Client: The target is a cytidylate kinase-like family protein from an Anaerolineae bacterium.

Target sequence: MAVITISRQFGSGGSEIAALVSQRLNYTYVDKQIIAEAAKKSGLPVGNGKIEFTEYHSELRSFIDRLLFPGPHIVAQVSVRGDDESSVFVEELDKSEALTLVRDAIHAVYQQGDAVIVGRGGQAVLQEMPEVLHIRMIAPLSYRLLQVQQAHGLDMEEARDLIAQRDRRSAAYLKEVFGIDWDNPLLYHLVVNTARWQPEVAADLIADAVRELAG

Starting minibinder: MTITKEDGIITVTVGDLTVEADADLDFVFTDGNILVLLTRPIGSDRYLLVRIPITEEDAERVKELLRQ

Computed backbone of the complex, before any changes:
Amino acid sequence: MAVITISRQFGSGGSEIAALVSQRLNYTYVDKQIIAEAAKKSGLPVGNGKIEFTEYHSELRSFIDRLLFPGPHIVAQVSVRGDDESSVFVEELDKSEALTLVRDAIHAVYQQGDAVIVGRGGQAVLQEMPEVLHIRMIAPLSYRLLQVQQAHGLDMEEARDLIAQRDRRSAAYLKEVFGIDWDNPLLYHLVVNTARWQPEVAADLIADAVRELAG
Amino acid sequence: MTITKEDGIITVTVGDLTVEADADLDFVFTDGNILVLLTRPIGSDRYLLVRIPITEEDAERVKELLRQ
Repeated sequence: MAVITISRQFGSGGSEIAALVSQRLNYTYVDKQIIAEAAKKSGLPVGNGKIEFTEYHSELRSFIDRLLFPGPHIVAQVSVRGDDESSVFVEELDKSEALTLVRDAIHAVYQQGDAVIVGRGGQAVLQEMPEVLHIRMIAPLSYRLLQVQQAHGLDMEEARDLIAQRDRRSAAYLKEVFGIDWDNPLLYHLVVNTARWQPEVAADLIADAVRELAG
Repeated sequence: MTITKEDGIITVTVGDLTVEADADLDFVFTDGNILVLLTRPIGSDRYLLVRIPITEEDAERVKELLRQ
């Protein structure tokens, strides 16, 4: 049972390789919706009429519950007109409260295991945890420019600006929230230059590394 | 409600309220008929936790968008 964290430069094709790795290992490719569905599976009745599973409420379920129910810091409530009397709730959180929620979410995925976590600071939150493989995917700017131009329908200058913006946001987030340097190779078990590999081959190599770690 | 994803930014509009989230760094998901965003606006040191009631039809549309 293992977890993979994937950090990638924008336009490197890292998300495609991450999906291939999850297929190879039959691991969960963690997106936002799978987290919510996994949390719904808690609370099964047991034979003698007890619901024993409720005493072991999963960290994933706890995280989802915290996000679904309003806290004490609601700063806005907006009524939605029409047939629906429901309201939009906006709660403001300080950095400490938000960081706790982010860490809890990633730890909940770690506790379930057999997952590929892309981005969101997974390498920082799980940095010292056992049976986690930290991977960074990079590629030359020229490679990423072509990928982004094609994928987003942008000219060269627009693609360059988008790449710079996205990479800067990721680096700033990791530095400001977790105090780490996104580019530091010592944070990762593997750094993969995606321009030098066919995606299938890169995925096979990563899957093999994970099997050795879990094995 | 409208929800779009463009250039790695998810934008949700309900009436006059607009909320943006980074698709790679922030959390956006549905649970039942509630759309949840935990986002840090650009240039802010504060986070927003936003809960939006949605229809079942909208929930399916959101799920499809999030898989892209």

Consultant: Every structure here, and every gain, loss or tie, is a computed estimate rather than a measurement.

Client: The first step changes the binder by A23V and D58Q. What happens?

Consultant: The pair is predicted to improve binding and becomes the baseline. In a binder loop, A23 makes backbone hydrogen bonds to target K32 and R120. Valine keeps the R120 bond and rests against K32, while neighbouring binder D24 gains a salt bridge to that lysine. Helix position 58 has no lasting target contact either way, so the loop is the likelier cause, though neither change is tested alone.

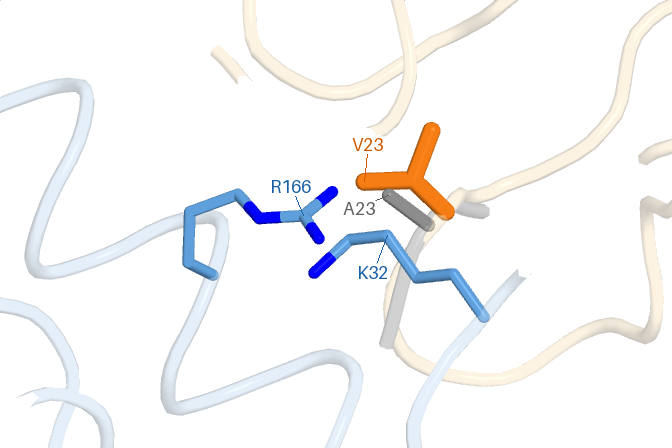
A23V beside target K32 and R166, with the old side chain gray, the new one orange and target residues blue. The close-ups each come from a single predicted structure, whose polar contacts are dashed; the text goes by what most predictions agree on, which may be fewer bonds.

Client: What about L25S, I52P and L66I?

Consultant: This design is far less likely to bind, by the model. Loop residue L25 lies against target R169, S170 and Y173; the small, polar serine keeps only Y173 of these, adding a backbone bond to R120. P52 still touches target V88, but proline may distort its strand. On the helix, I66 keeps target K32 and loses Q33.

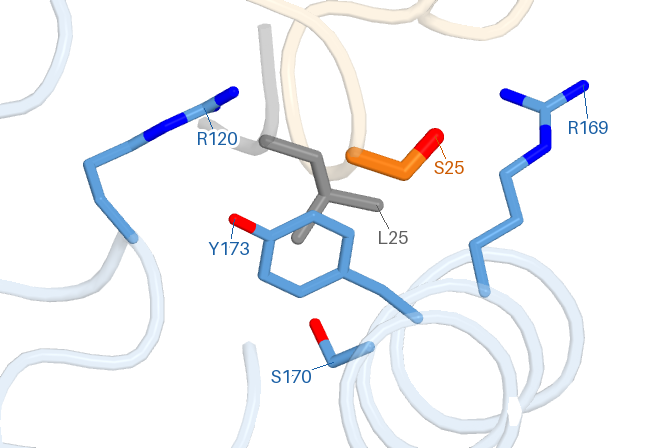
L25S with target R120, R169, S170 and Y173.

Client: And F27M with R46N?

Consultant: Predicted binding is about the same, so the baseline stands. Strand residue F27 contacts target I35, V102, A105 and R120, whereas methionine touches F63 and V102. Loop residue 46 trades its salt bridge to target E92 for a hydrogen bond. Either both changes are tolerated or their effects cancel.

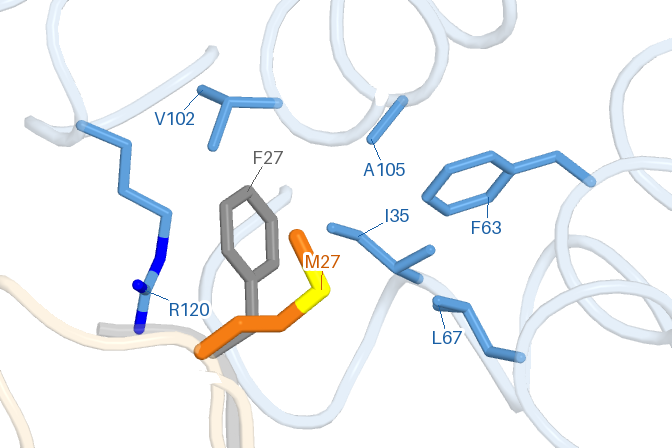
F27M with target I35, F63, V102, A105 and R120.

Client: How do D7E and L49F fare?

Consultant: They are expected to reduce affinity and are dropped. Loop position 7 touches target L162 either way. On the strand that pairs with the target, F49 keeps its backbone bond to E91 and reaches R66, L93 and L101. However, binder F29 loses target I64, and binder D31 loses its salt bridge to R61. The bulkier ring may displace these other contacts.

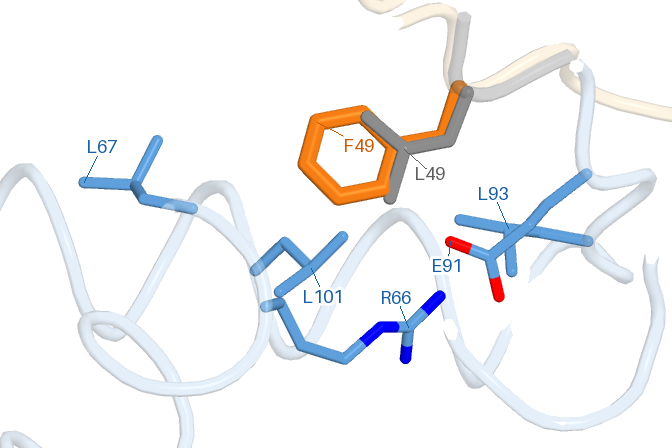
L49F with target R66, L67, E91, L93 and L101.

Client: Suppose we make R46D and R51K.

Consultant: That is predicted to impair binding. D46 puts a negative charge beside target E92, where arginine forms a salt bridge. On the pairing strand, K51 retains the salt bridge to target E91 and the backbone bonds, but of R51's packing against L67, L68, F69 and P70, only L68 remains. Repulsion and thinner packing could both contribute.

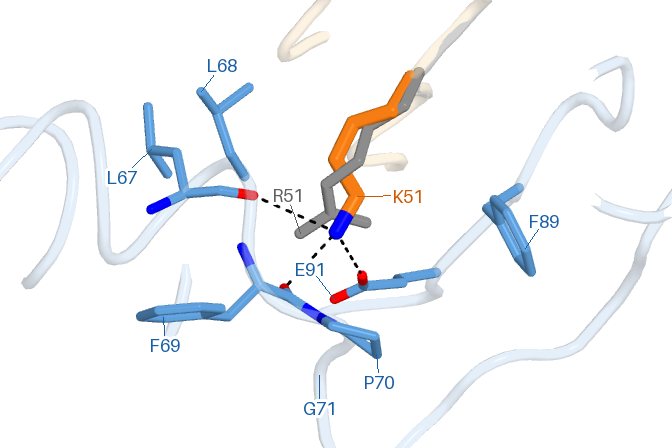
R51K with target L67, L68, F69, P70 and E91.

Client: What do I9P and L17F do?

Consultant: They are predicted to diminish binding sharply. Both sit in binder strands. Proline gives up I9's contact with target R169 and removes a backbone hydrogen-bond donor. L17 covers target V78, V88 and V90, while phenylalanine touches only V78, perhaps because a rigid ring fits these valines poorly. Salt bridges from binder D22 and D24 also disappear.

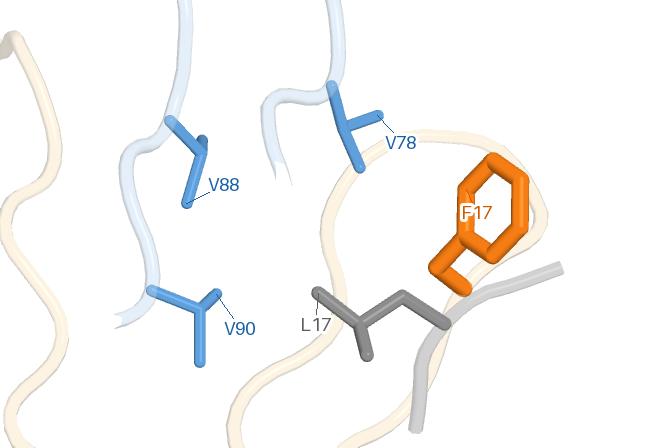
L17F with target V78, V88 and V90.

Client: Next, Y47L, L49R and P53K?

Consultant: The model makes this design much less likely to bind, and cannot place it reliably on the target. All three lie on the pairing strand. In the baseline, Y47 rests on target K95 and A98, L49 on L67 and E91, and P53 on S86 through V88. A charge beside L67 could be costly, but there are no dependable new contacts to confirm that.

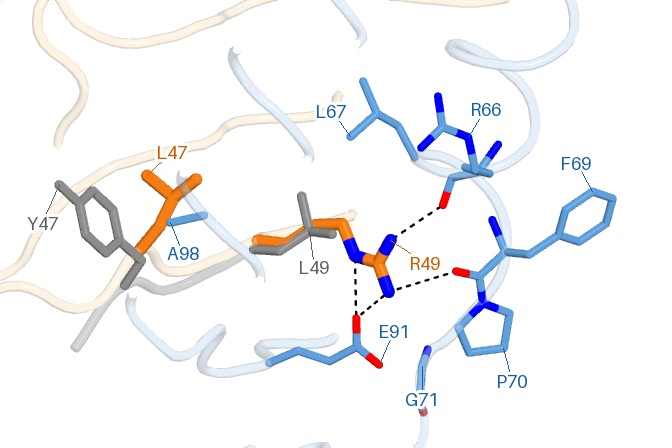
L49R and Y47L with target R66, L67, E91 and A98.

Client: How about I34G and L48Q?

Consultant: Affinity is expected to fall. Glycine removes binder I34's hydrophobic contact with target L68 and may loosen its own strand. On the pairing strand, Q48 touches target V90 in place of L48's partner E92. Binder F29 and D31 also lose target I64, suggesting a wider disturbance.

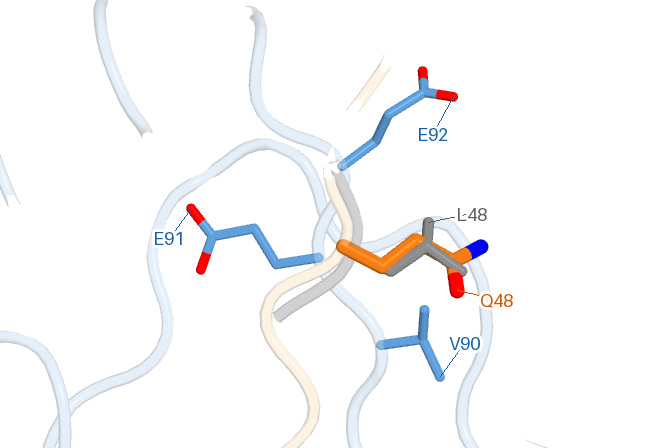
L48Q with target V90, E91 and E92.

Client: What comes of G8Q with F27M?

Consultant: Together they are predicted to boost binding, and both enter the baseline. Binder G8 only grazes target R166, whereas glutamine reaches from that loop to F10 and R166. M27 keeps only target V102 among phenylalanine's partners. Since F27M also appears in the earlier tie, Q8 is a plausible source of the gain, but it is not isolated.

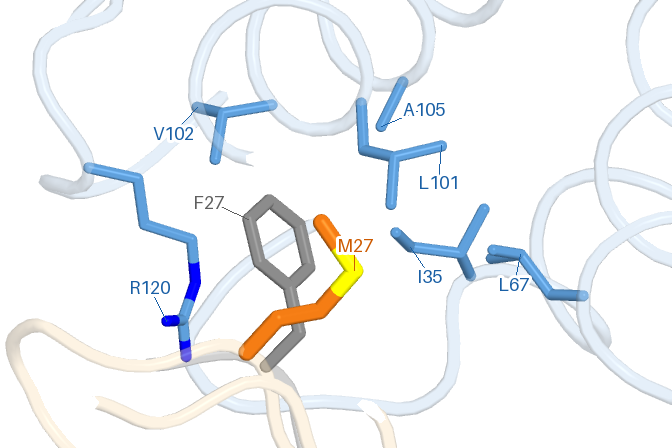
F27M with target I35, V102, A105 and R120.

Client: And P41K with Y47F?

Consultant: Expected affinity is essentially unchanged, and neither is kept. Loop residue P41 has no persistent target contact, while lysine forms a salt bridge to target E92. F47 preserves the backbone bond to target L93 and the packing on K95 and A98, so the hydroxyl seems dispensable. Lost packing elsewhere, including binder Q8 against target F10, may offset the new bridge.

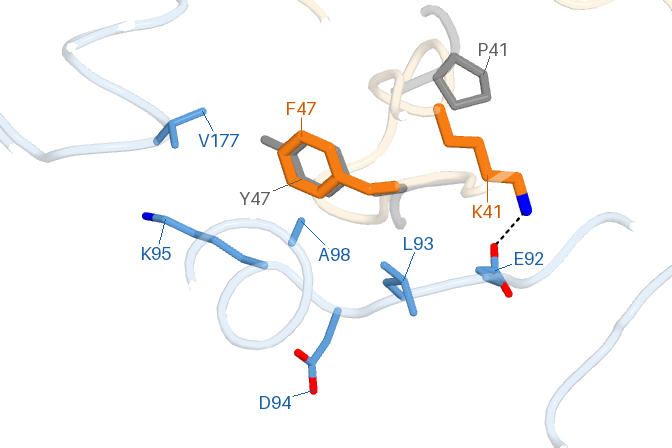
Y47F and P41K with target E92, L93, K95 and A98.

Client: What if we make Q8G and L25D?

Consultant: A large drop in affinity is predicted. Returning to glycine gives up target F10 and most contact with R166. D25 gains a salt bridge to target R169 but loses S170 and Y173. With the serine variant, this suggests that position 25 needs hydrophobic bulk, although both come with other changes.

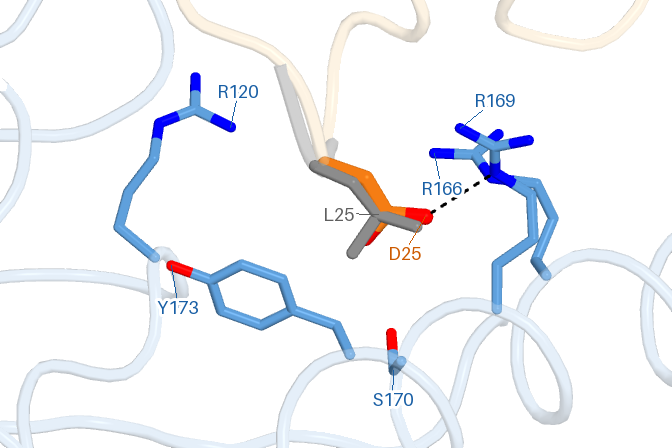
L25D with target R166, R169, S170 and Y173.

Client: Now D7N, P41K and I42P?

Consultant: This version is more likely to bind, by the model, and becomes the baseline. All three are in loops. N7 keeps the contact with target L162 while shedding a charge, and K41 again pairs with target E92. Position 42 has no regular target contact before or after, though proline might stiffen the loop. Given K41's earlier tie, its bridge alone may not explain the gain.

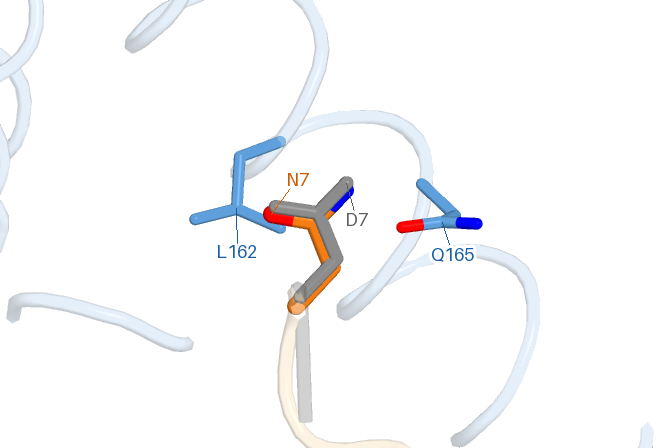
D7N with target L162 and Q165.

Client: What is the effect of L17E and T30N?

Consultant: They are predicted to impair binding. Glutamate loses L17's contacts with target V78, V88 and V90, a hydrophobic patch that offers a charge no partner. Strand residue 30 still hydrogen-bonds to target Q33, now through its backbone, so position 17 looks the likelier cause.

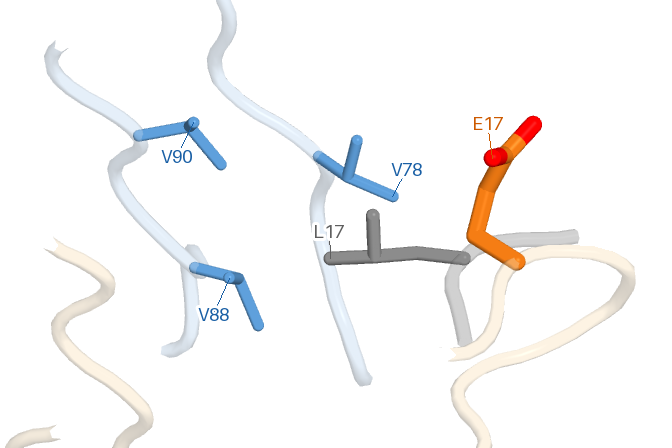
L17E with target V78, V88 and V90.

Client: And L17I, V23Q and R51Y?

Consultant: These are expected to reduce affinity greatly. I17 misses target V90, and Q23 keeps valine's contacts while adding a backbone bond to target K32. Y51 packs against target L60, F89 and E91, but loses the E91 salt bridge and arginine's hydrogen bonds to the backbone of R66, L67 and F69. Binder F29, D31 and I34 also lose target L67 or L68, so R51 may help hold that region.

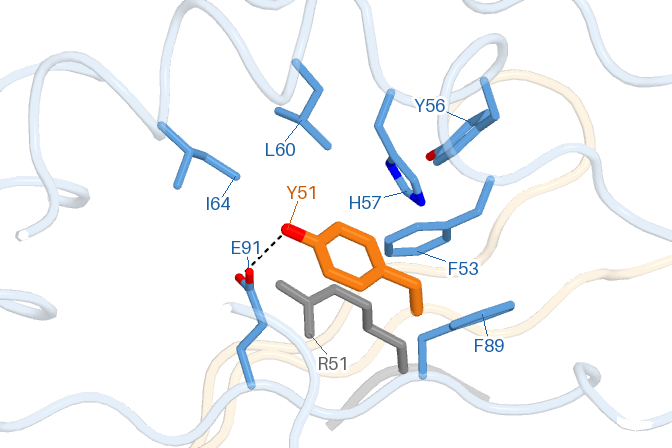
R51Y with target L60, I64, F89 and E91.

Client: How do V28D and L48R turn out?

Consultant: The design is far less likely to bind, by the model. Strand residue V28 only brushes target K32 and Q33; aspartate bonds to the backbone of target I34 and I35 and forms a salt bridge with R120. R48 keeps target V90 but loses E92. Meanwhile, packing on target L67, L68 and L101 is lost elsewhere. The new bonds may not repay that loss and the cost of burying a charge.

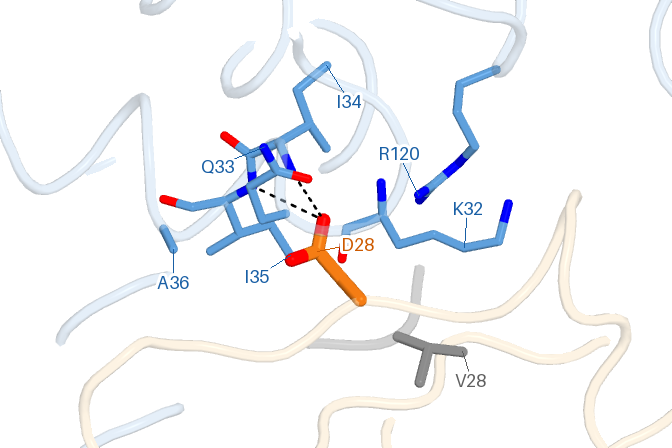
V28D with target Q33, I34, I35 and R120.

Client: What about D22F, D24F and V50A?

Consultant: They are predicted to diminish binding substantially. Strand residue D22 forms salt bridges with target R166 and R169, and loop residue D24 with R8, K32 and R166. Phenylalanines cannot balance those charges: F22 just skims R169, and F24 only rests on R166. On the pairing strand, A50 nearly loses target V90. The missing charge pairs are the likeliest explanation.

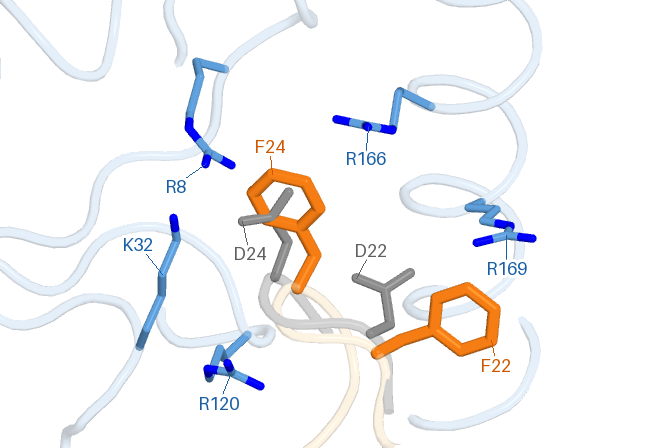
D24F and D22F with target R8, K32, R120, R166 and R169.

Client: And R40W with L49F?

Consultant: The pair is expected to lower affinity, so the baseline stays. Strand residue 40 trades its salt bridge to target E176 for packing on A172, Y173, E176 and V177. F49 reaches target R66, E91 and L93 but leaves L67. Binder D31 and I34 lose target L68, and binder K41 loses its bridge to E92. Again, added bulk may cost existing contacts.

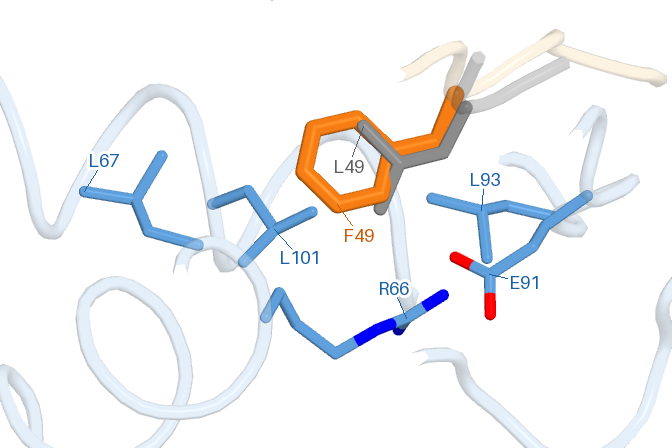
L49F with target R66, L67, E91 and L93.

Client: Which design is best overall?

Consultant: The one carrying D7N, G8Q, A23V, F27M, P41K, I42P and D58Q. It is predicted to bind far better than the start, with a confidently modelled interface.

Final sequence: MTITKENQIITVTVGDLTVEADVDLDMVFTDGNILVLLTRKPGSDRYLLVRIPITEEQAERVKELLRQ

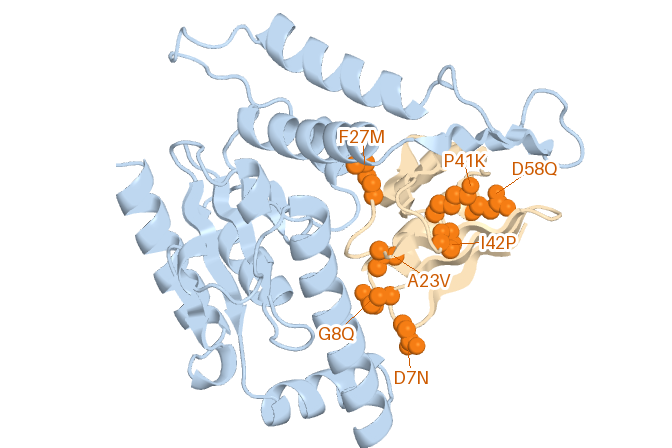
The final complex, with the target pale blue, the binder pale orange and side chains that differ from the start as orange spheres.

Client: So what does this target want from a binder?

Consultant: The predictions favor a strand, binder residues 47 to 53, whose backbone pairs with target F89, E91 and L93. Along it, they favor an aromatic at 47, leucines at 48 and 49, valine at 50, and arginine at 51 to reach both target E91 and the backbone around L67.

They also favor matched charges: binder D22 and D24 against target R8, K32, R166 and R169, and binder R40, K41 and R46 against target E176 and E92. Hydrophobic side chains of the right shape complete the interface, with binder L17 on the target's valines, L25 on Y173, I34 on L68 and V23 against K32. Binder Q8 extends it to target F10.

Because the changes come in groups, single-position lessons remain inferences. Still, the predictions argue against polar replacements at 17 or 25, acids at 28 or 46, aromatics at 17, 22, 24, 49 or 51, and new prolines or glycines within strands. They favor additions that preserve the existing packing and charge pairs.